Mutating a minibinder against IrlR

The target was the transcriptional activator protein IrlR from Burkholderia pseudomallei.

Target sequence: MRILIVEDEPKTGMYLRKGLTEAGFIADWVEDGVTGLHQAETEEYDLIILDVMLPGHDGWTVLERLRRAHSTPVLFLTARDDVGDRVKGLELGADDYVVKPFDFVELVARVRSILRRGQARESTVLRIADLELDLTRRKATRQGDVVLLTAKEFALLWLLMRREGEILPRATIASQVWDMNFNSDTNVVDAAIRRLRSKIDDAYEPKLIHTVRGMGYVLEVRSASAPSR

Starting minibinder sequence: MDKEKLEKAVEVLRELGPENPDWYLYFDSTVMGAGGISPEKRNEIYDLMDDVAVHKGNPEAEEYIERLAELVESLQ

Here is the predicted structure of the unmutated complex.
């Protein structure tokens, strides 16, 4: 879980970063709204902790602009518990807020609550080693790196992952991914496997997609030092 | 960008027809060797190639062939 902290006050920023890191999160900290917005738009975060009072873009401006294209959860930090500010934050799409000064235990509890709502969809994410496939978002990552897939590459990866450890014949893959009959030419399968390997395997260890000569393809984790029986 | 090689690949597809699997191998090798194509554009090309392959033997394949040709023509 990766959190962006947008807070201009150094003592508060360092306190948040240290505390969230100790609580098991990856935490990035930036000190102004312009940098915060840029980073929230160009990097992937599971949550943004956003101070209302910032140099450059204030927290309201950051949220308003972020929501043009992103739904990343936002927790506001505010110096005042003002009804008008709460209404404004909710209308702009904030998930929660915390009034300064805050108890760190309460802050972490609110962070975990927001993230639990997002994790209610975790049953739609397949994970094998450091490879992740999010079926709802139609998004793949290998070792945290985003992988851009074609529609057929996505379907192929999904098939291989949901049938992990099973050797799939090329004809089976062609039928299930390309809707081809058993006697069709399977050139599309071999080409798609090559492209998928170039995206998720060639630059990474361990290799996950394996050719079983004369039988087909399998996705599985293999020990580099252990001979197969 | 090696646009001329991709235009040739479209010509090969039209000459062989979508039923002949050799066009897909030719096109795939051409896309792999072509420089200057963004990952997003490369995926658009492959999506259309897959649409042609899925619809081989059907009139819809010609529509996807034309869209693939238009995409290749639009490359910088």
């Amino acid at each position: 879980m990766r959190i962006l902290i947008v807070e201009d006050e150094p003592k508060t920023g360092m306190y948040l970063r240290k505390g969230l890191t100790e609580a098991g999160f990856i935490a990035d900290w930036v000190e102004d709204g312009v940098t915060g917005l840029h980073q929230a738009e160009t990097e992937e975060y599971d949550l943004i902790i956003l101070d209302v009072m910032l140099p450059g873009h204030d927290g309201w401006t950051v949220l308003e602009r972020l929501r043009r294209a992103h739904s990343t959860p936002v927790l506001f930090l505010t110096a005042r518990d003002d009804v008008g500010d709460r209404v404004k934050g909710l209308e702009l799409g904030a998930d929660d807020y915390v009034v300064k000064p805050f108890d760190f235990v309460e802050l972490v509890a609110r962070v975990r609550s927001i993230l639990r709502r997002g994790q209610a969809r975790e049953s739609t994410v397949l994970r094998i080693a450091d490879l992740e496939l999010d079926l709802t978002r139609r998004k793949a990552t290998r070792q945290g790196d985003v992988v851009l897939l074609t529609a057929k590459e996505f379907a192929l990866l999904w098939l291989l992952m949901r049938r992990e450890g099973e050797i799939l014949p090329r004809a089976t893959i062609a039928s299930q991914v390309w809707d081809m009959n058993f006697n069709s030419d399977t050139n599309v399968v071999d080409a798609a496997i090559r492209r998928l390997r170039s995206k998720i395997d060639d630059a990474y260890e361990p290799k996950l997609i394996h050719t079983v000569r004369g039988m087909g393809y399998v996705l599985e984790v293999r020990s580099a030092s252990a001979p197969s029986r | 960008m090696d646009k001329e090689k991709l235009e040739k690949a479209v010509e090969v597809l039209r000459e062989l027809g979508p039923e002949n699997p050799d066009w897909y191998l030719y096109f795939d090798s051409t896309v792999m060797g072509a420089g200057g194509i963004s990952p997003e554009k490369r995926n658009e090309i492959y999506d259309l190639m897959d649409d042609v392959a899925v619809h081989k033997g059907n009139p819809e394949a010609e529509e996807y062939i034309e869209r693939l040709a238009e995409l290749v023509e639009s490359l910088q």

All structures and binding outcomes here came from computed models of the complex, and none was measured.

Step 1 applied D28E/D50L to the starting design, the first parent, and the prediction suggested far poorer binding. In the parent, Asp28 on helix 2 formed salt bridges with target Arg194 and Arg195. Asp50 on helix 3 also paired with Arg195, lay against target Lys152 and hydrogen-bonded to target Trp178. The variant had no reliable bound position. Glutamate holds its charge farther out and leucine has none, so either mutation could have upset the arginine pairing.

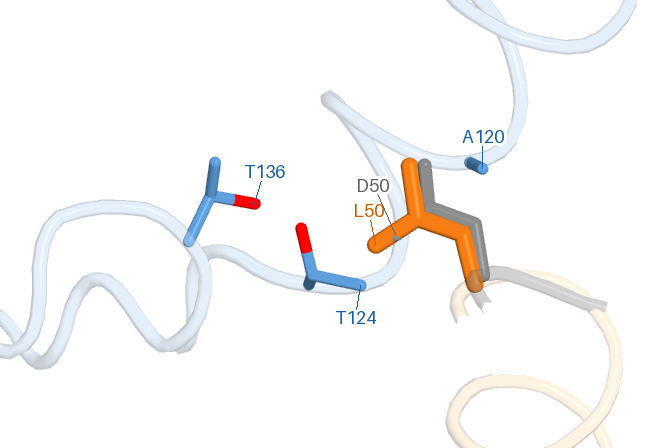
D50L with target Ala120, Thr124 and Thr136, the parent overlaid on the new pose, with the old side chain in gray, the new one in orange and target residues in blue. Only one of the repeated predictions is pictured each time, with dashes for its possible hydrogen bonds; the discussion ignores those that don't recur across predictions.

Under D51Q/A53L/E60L, in step 2, predicted affinity went down sharply. Binder Asp51 and Glu60 had no consistent contact with IrlR, and Ala53 only grazed target Met180 and Val188. The variant could not be placed with confidence, and those sparse contacts did not explain why.

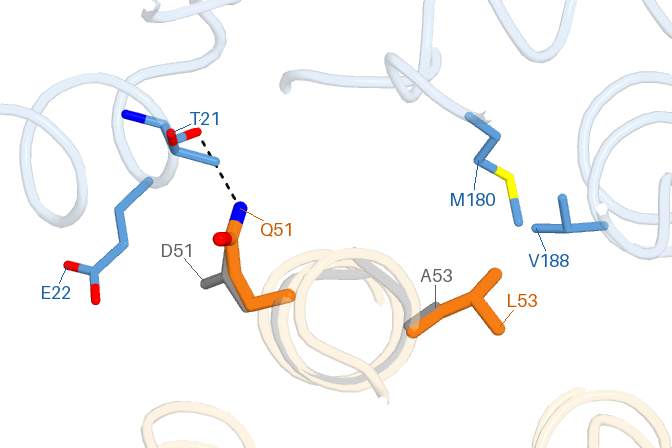
A53L and D51Q with target Thr21, Glu22, Met180 and Val188, the parent overlaid on the new pose.

Step 3 compared the parent with L25F/K41A/D47E, and the better predicted binder was the parent. Binder Leu25 had rested on target Asn187, while Lys41 had no regular partner. Binder Asp47 had sat against target Thr150 and hydrogen-bonded to the backbone of Ala151. The variant's placement was uncertain. A backbone partner has little freedom to adjust, so a longer acid at 47 may have fitted badly, though the ring at 25 could also have interfered.

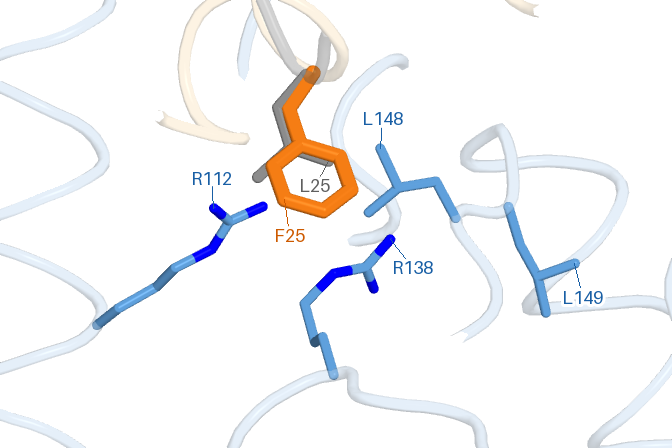
L25F with target Arg112, Arg138, Leu148 and Leu149, the parent overlaid on the new pose.

As a result of P21S/D47L/D50I, in step 4, modelled affinity decreased greatly. Binder Pro21 had touched target Asp185, and the two aspartates had supplied hydrogen bonds and a salt bridge along helix 3. No convincing complex emerged. Leucine and isoleucine side chains can make neither interaction, a plausible cause that could not be separated from the loss of the proline.

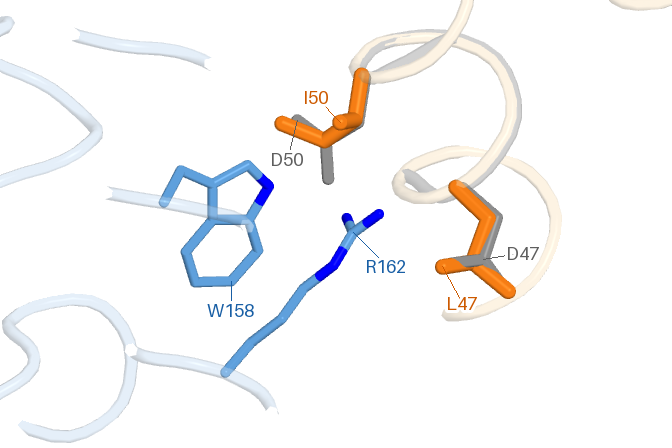
D50I and D47L with target Trp158 and Arg162, the parent overlaid on the new pose.

Step 5 predicted that, should D47N/V52I/A53F be made, recognition of IrlR would deteriorate. The mutations neutralized the binder residue beside target Thr150 and Ala151, enlarged one with no lasting contact, and replaced the alanine near target Met180 and Val188 with a ring. The resulting pose was too doubtful to show which mattered, and the starting design remained the parent.

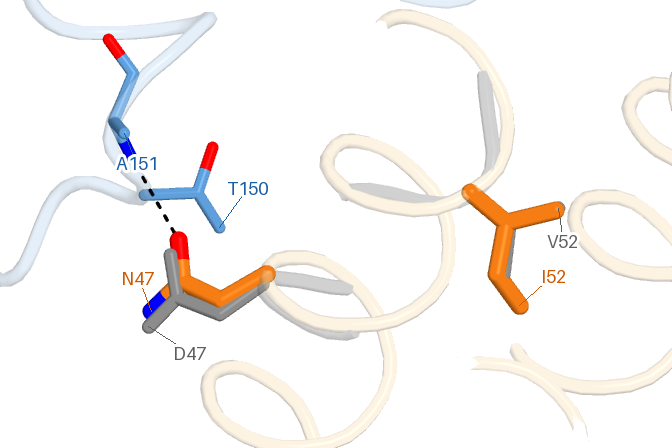
D47N and V52I with target Thr150 and Ala151, the parent overlaid on the new pose.

Modelling M32E/G33K/A53F in step 6 suggested better binding. Binder Met32 had simply leaned on target Arg194, whereas Glu32 kept that contact and added a salt bridge. Phe53 reached farther than alanine, settling against target Met180, Asp185 and Val188, and Lys33 found no steady partner. Elsewhere, binder Asp50 lost its salt bridge to target Arg195, and binder Val54 came away from target Trp178. The new charge pair and fuller packing presumably outweighed those losses. All three mutations were carried forward.

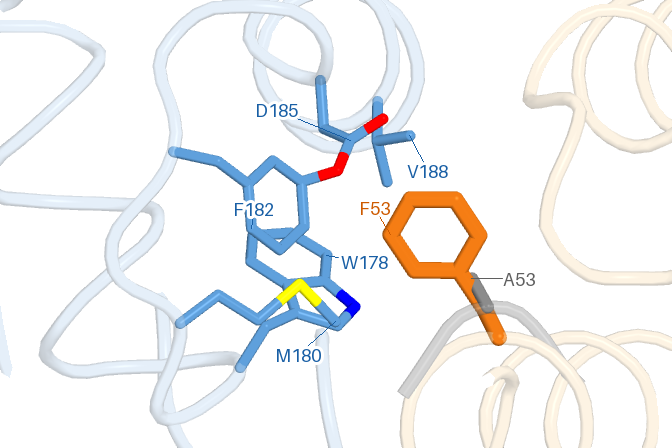
A53F with target Trp178, Met180, Phe182, Asp185 and Val188.

Under D28F, in step 7, computed affinity fell far below that of the new parent. Binder Asp28 had bridged target Arg194 and Arg195, and with phenylalanine there the binder had no dependable pose. As a lone mutation, this tied the loss to position 28. A small acid probably suited the two positive side chains much better than a bulky, uncharged ring.

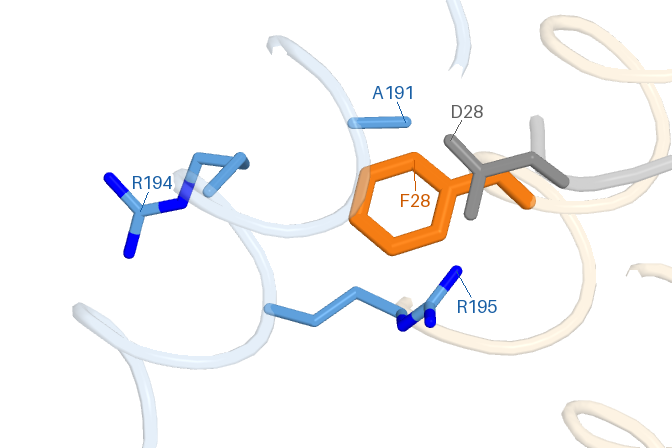
D28F with target Ala191, Arg194 and Arg195.

Between the parent and the E32Y/D47N/K56R variant of step 8, the prediction favored the parent. Binder Tyr32 still lay against target Arg194 but could not form the salt bridge. Asn47 preserved the contacts with target Thr150 and Ala151. In a binder loop, Lys56 had paired with target Asp185, whereas Arg56 only brushed target Met180. Losing both charge pairs may have cost more than was gained from new packing of binder Leu25 on target Val188 and binder Tyr46 on target Thr150.

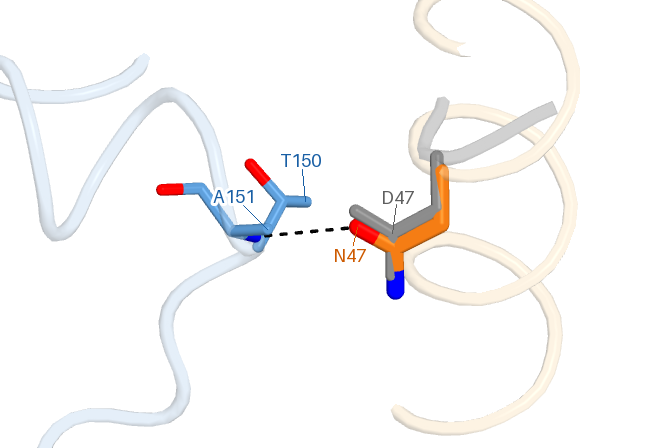
D47N with target Thr150 and Ala151.

As a result of F53L, in step 9, predicted affinity increased. Binder Phe53 had contacted target Met180, Asp185 and Val188, while Leu53 nestled against Trp178 and Val188. Binder Asp50 also regained the hydrogen bond to target Trp178 seen in the starting design. The smaller, branched side chain seemed to fill this largely hydrophobic patch while leaving room for that bond. Leu53 joined the parent, although it had been part of the unfavorable trio in step 2, a reminder that a group's result need not apply to each member in another background.

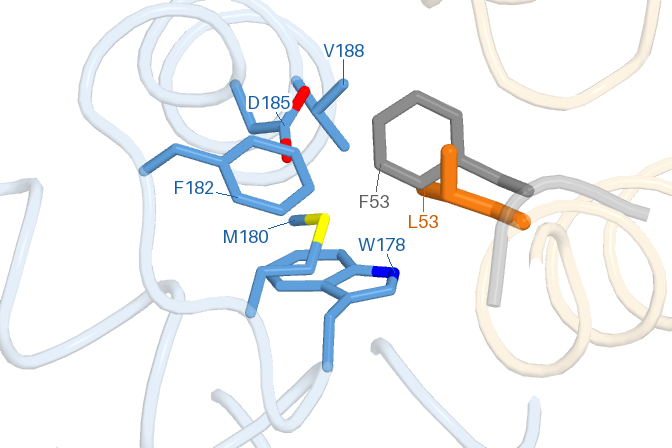
F53L with target Trp178, Met180, Phe182, Asp185 and Val188.

Step 10 made the reversion E32M, with which recognition was expected to deteriorate. Binder Met32 touched target Arg194, but the salt bridge was gone. New contacts appeared from binder Val54, His55 and Asn58 to target Thr21, Glu22 and Arg17, respectively, without making up the difference. This isolated one mutation from step 6 and suggested that the negative charge at 32 was useful in itself.

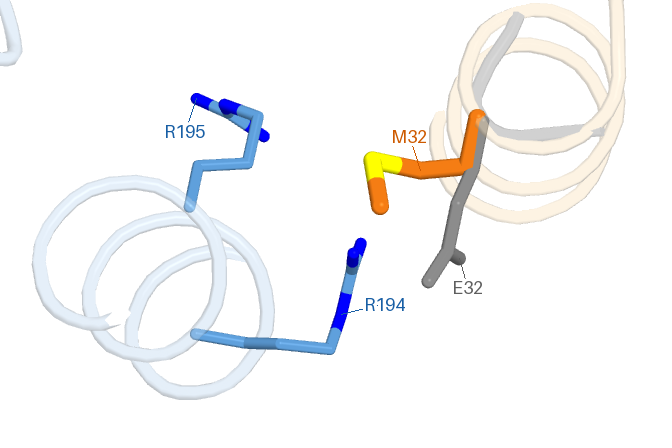
E32M with target Arg194 and Arg195, the parent overlaid on the new pose.

Evaluating V52I/L53F/K56R in step 11 pointed to poorer predicted binding. Binder position 52 still made no stable contact. Phe53 touched target Met180 as well as Trp178 and Val188, but binder Asp50 lost its hydrogen bond to Trp178, mirroring step 9. Arg56 gave up the salt bridge to target Asp185 for glancing contact with Met180 and Ser184. Either lost interaction could have contributed.

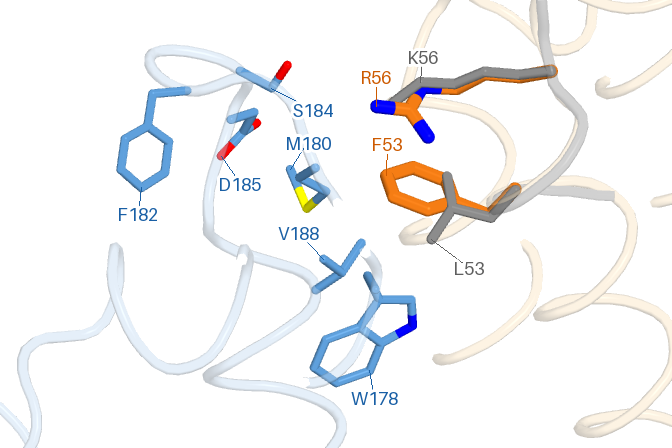
L53F and K56R with target Trp178, Met180, Phe182, Ser184, Asp185 and Val188.

Under E32Y/L53F/K56R, in step 12, modelled affinity went down steeply. Binder Phe53 and Arg56 behaved as in step 11, and the Asp50 hydrogen bond vanished again. In addition, Tyr32 replaced the salt bridge to target Arg194 with simple packing, and hydrogen bonds were lost from binder Tyr24 to target Arg195 and from binder Asn43 to the backbone of target Leu148. The larger drop than in step 11 was consistent with a preference for an acid at 32.

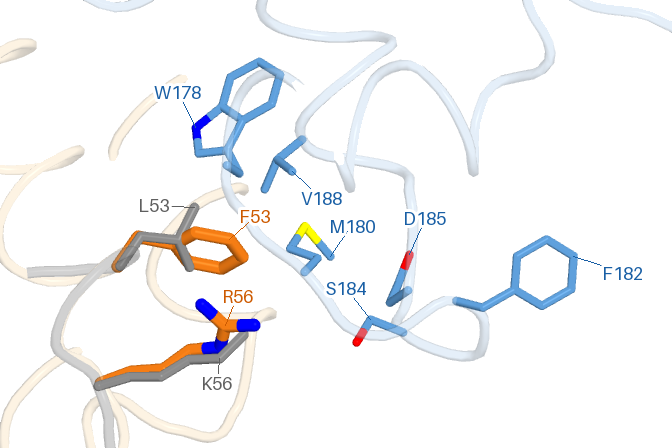
L53F and K56R with target Trp178, Met180, Phe182, Ser184, Asp185 and Val188.

Of the parent and the D51Q/K56R variant in step 13, the better predicted binder was the variant, by a slight margin. Neither Asp51 nor Gln51 engaged IrlR consistently. Binder Arg56 exchanged lysine's salt bridge with target Asp185 for packing on Met180, which it had only skimmed in the variants carrying Phe53. Leucine at 53 may have left it more room, but the contacts did not clearly explain the small gain, and neither mutation was tested alone. Both were kept.

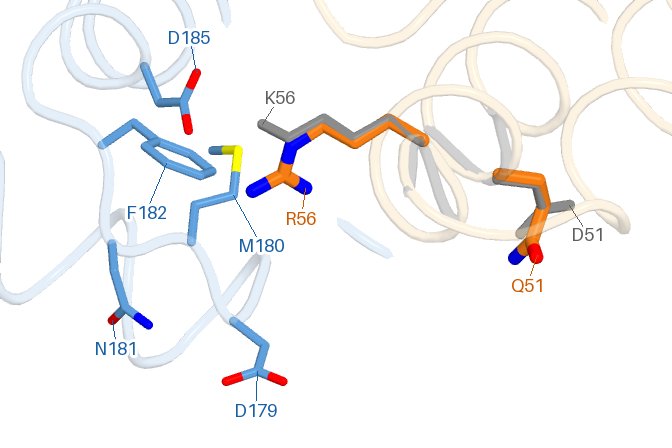
K56R and D51Q with target Asp179, Met180, Asn181, Phe182 and Asp185.

As a result of Y46D, in step 14, computed affinity decreased greatly. Binder Tyr46 had lain against target Arg195, and the variant had no trustworthy bound arrangement. An acid near an arginine can look attractive, but aspartate is short and lacks the broad face that an aromatic ring offers. This position probably depended on size and shape more than on charge.

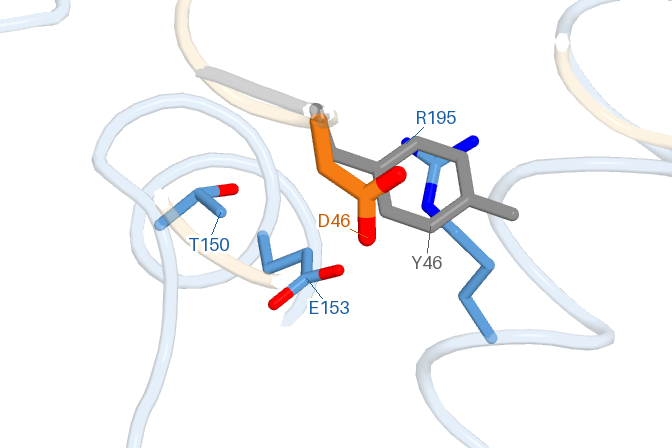
Y46D with target Thr150, Glu153 and Arg195, the parent overlaid on the new pose.

Step 15 predicted that, were E32Y/I37L/S74E made, recognition would deteriorate badly. Binder Ile37, in a loop, and Ser74, on helix 4, had no persistent target contacts, and the variant's position was unresolved. Removing the salt bridge from binder Glu32 to target Arg194 was the likeliest cause, although indirect effects of the other mutations could not be excluded.

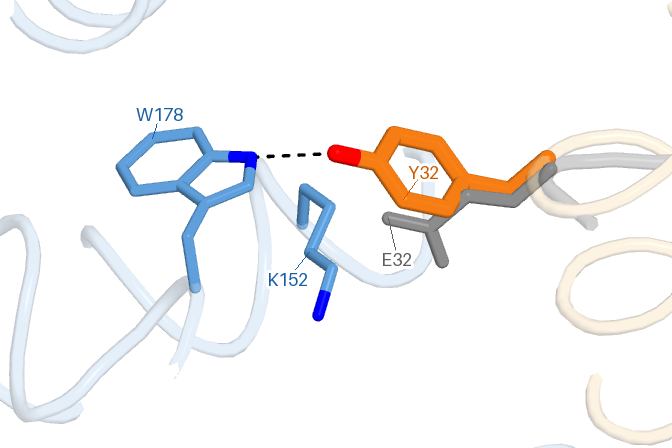
E32Y with target Lys152 and Trp178, the parent overlaid on the new pose.

Modelling Y24E/N43M/D50Q in step 16 suggested much poorer binding. Binder Tyr24 had covered target Val188 and hydrogen-bonded to Arg195. Binder Asn43 had touched target Thr150 while bonding to Lys199 and the Leu148 backbone, and binder Asp50 had engaged target Lys152 and Trp178. No credible pose remained. Losing the ring at 24, the amide at 43 or the short acid at 50 could each have mattered.

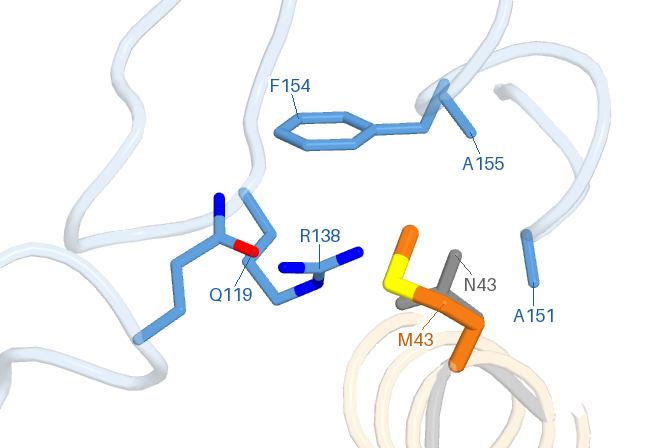
N43M with target Gln119, Arg138, Ala151, Phe154 and Ala155, the parent overlaid on the new pose.

Under E32M/Y46W, in step 17, predicted affinity dropped a long way. The mutations removed the acid paired with target Arg194 and enlarged the ring beside target Arg195, leaving the binder's placement uncertain. E32M alone had done less harm in an earlier parent, so tryptophan may have added a problem of fit at 46.

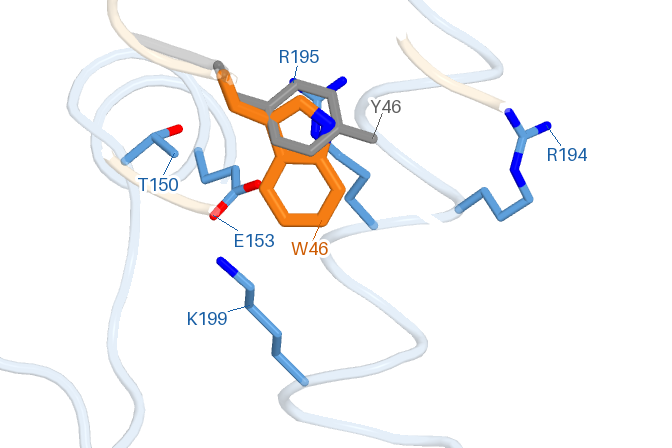
Y46W with target Thr150, Glu153, Arg194, Arg195 and Lys199.

The best design overall came from step 13 and carried M32E/G33K/D51Q/A53L/K56R relative to the start. It was predicted to bind far better than the starting design, with moderate confidence in the modelled interface.

Final minibinder sequence: MDKEKLEKAVEVLRELGPENPDWYLYFDSTVEKAGGISPEKRNEIYDLMDQVLVHRGNPEAEEYIERLAELVESLQ

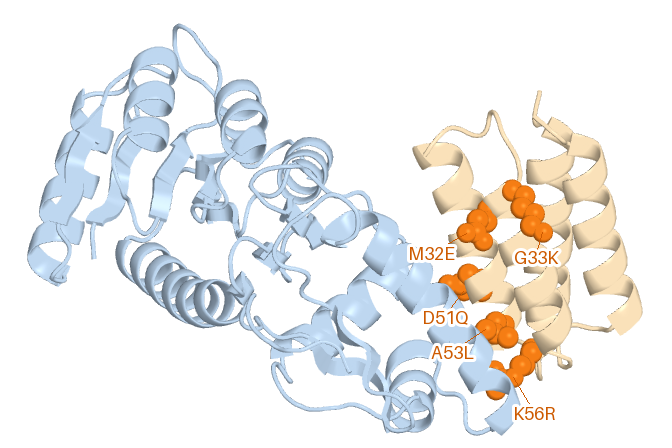
The whole final complex, with IrlR in pale blue, the binder in pale orange and the side chains that differ from the start as orange spheres.

Taken together, the predictions favored a binder that met target Arg194 and Arg195 with both acids and aromatic rings. On the binder, that meant Asp28 pairing with both arginines, Glu32 pairing with Arg194, Tyr46 lying against Arg195 and Tyr24 hydrogen-bonding to it. Single mutations supported the choices at 28, 32 and 46. The target patch of Trp178, Met180 and Val188 favored a medium-sized hydrophobic residue at binder position 53, where leucine outperformed phenylalanine. Binder Leu25 added packing on target Asn187 and Val188.

The favored designs also kept short polar side chains on helix 3: Asn43 and Asp47 for the target backbone around Thr150, and Asp50 for target Lys152 and Trp178. These, like Tyr24 and Leu25, were only changed in combination, so their individual importance was less certain, as was any benefit from Lys33, Gln51 or Arg56. The predictions argued against trading the acids at 28 and 32 for hydrophobic or aromatic residues, replacing Tyr46 with a small acid or possibly a larger ring, and combining mutations that stripped helix 3 of its hydrogen-bonding groups.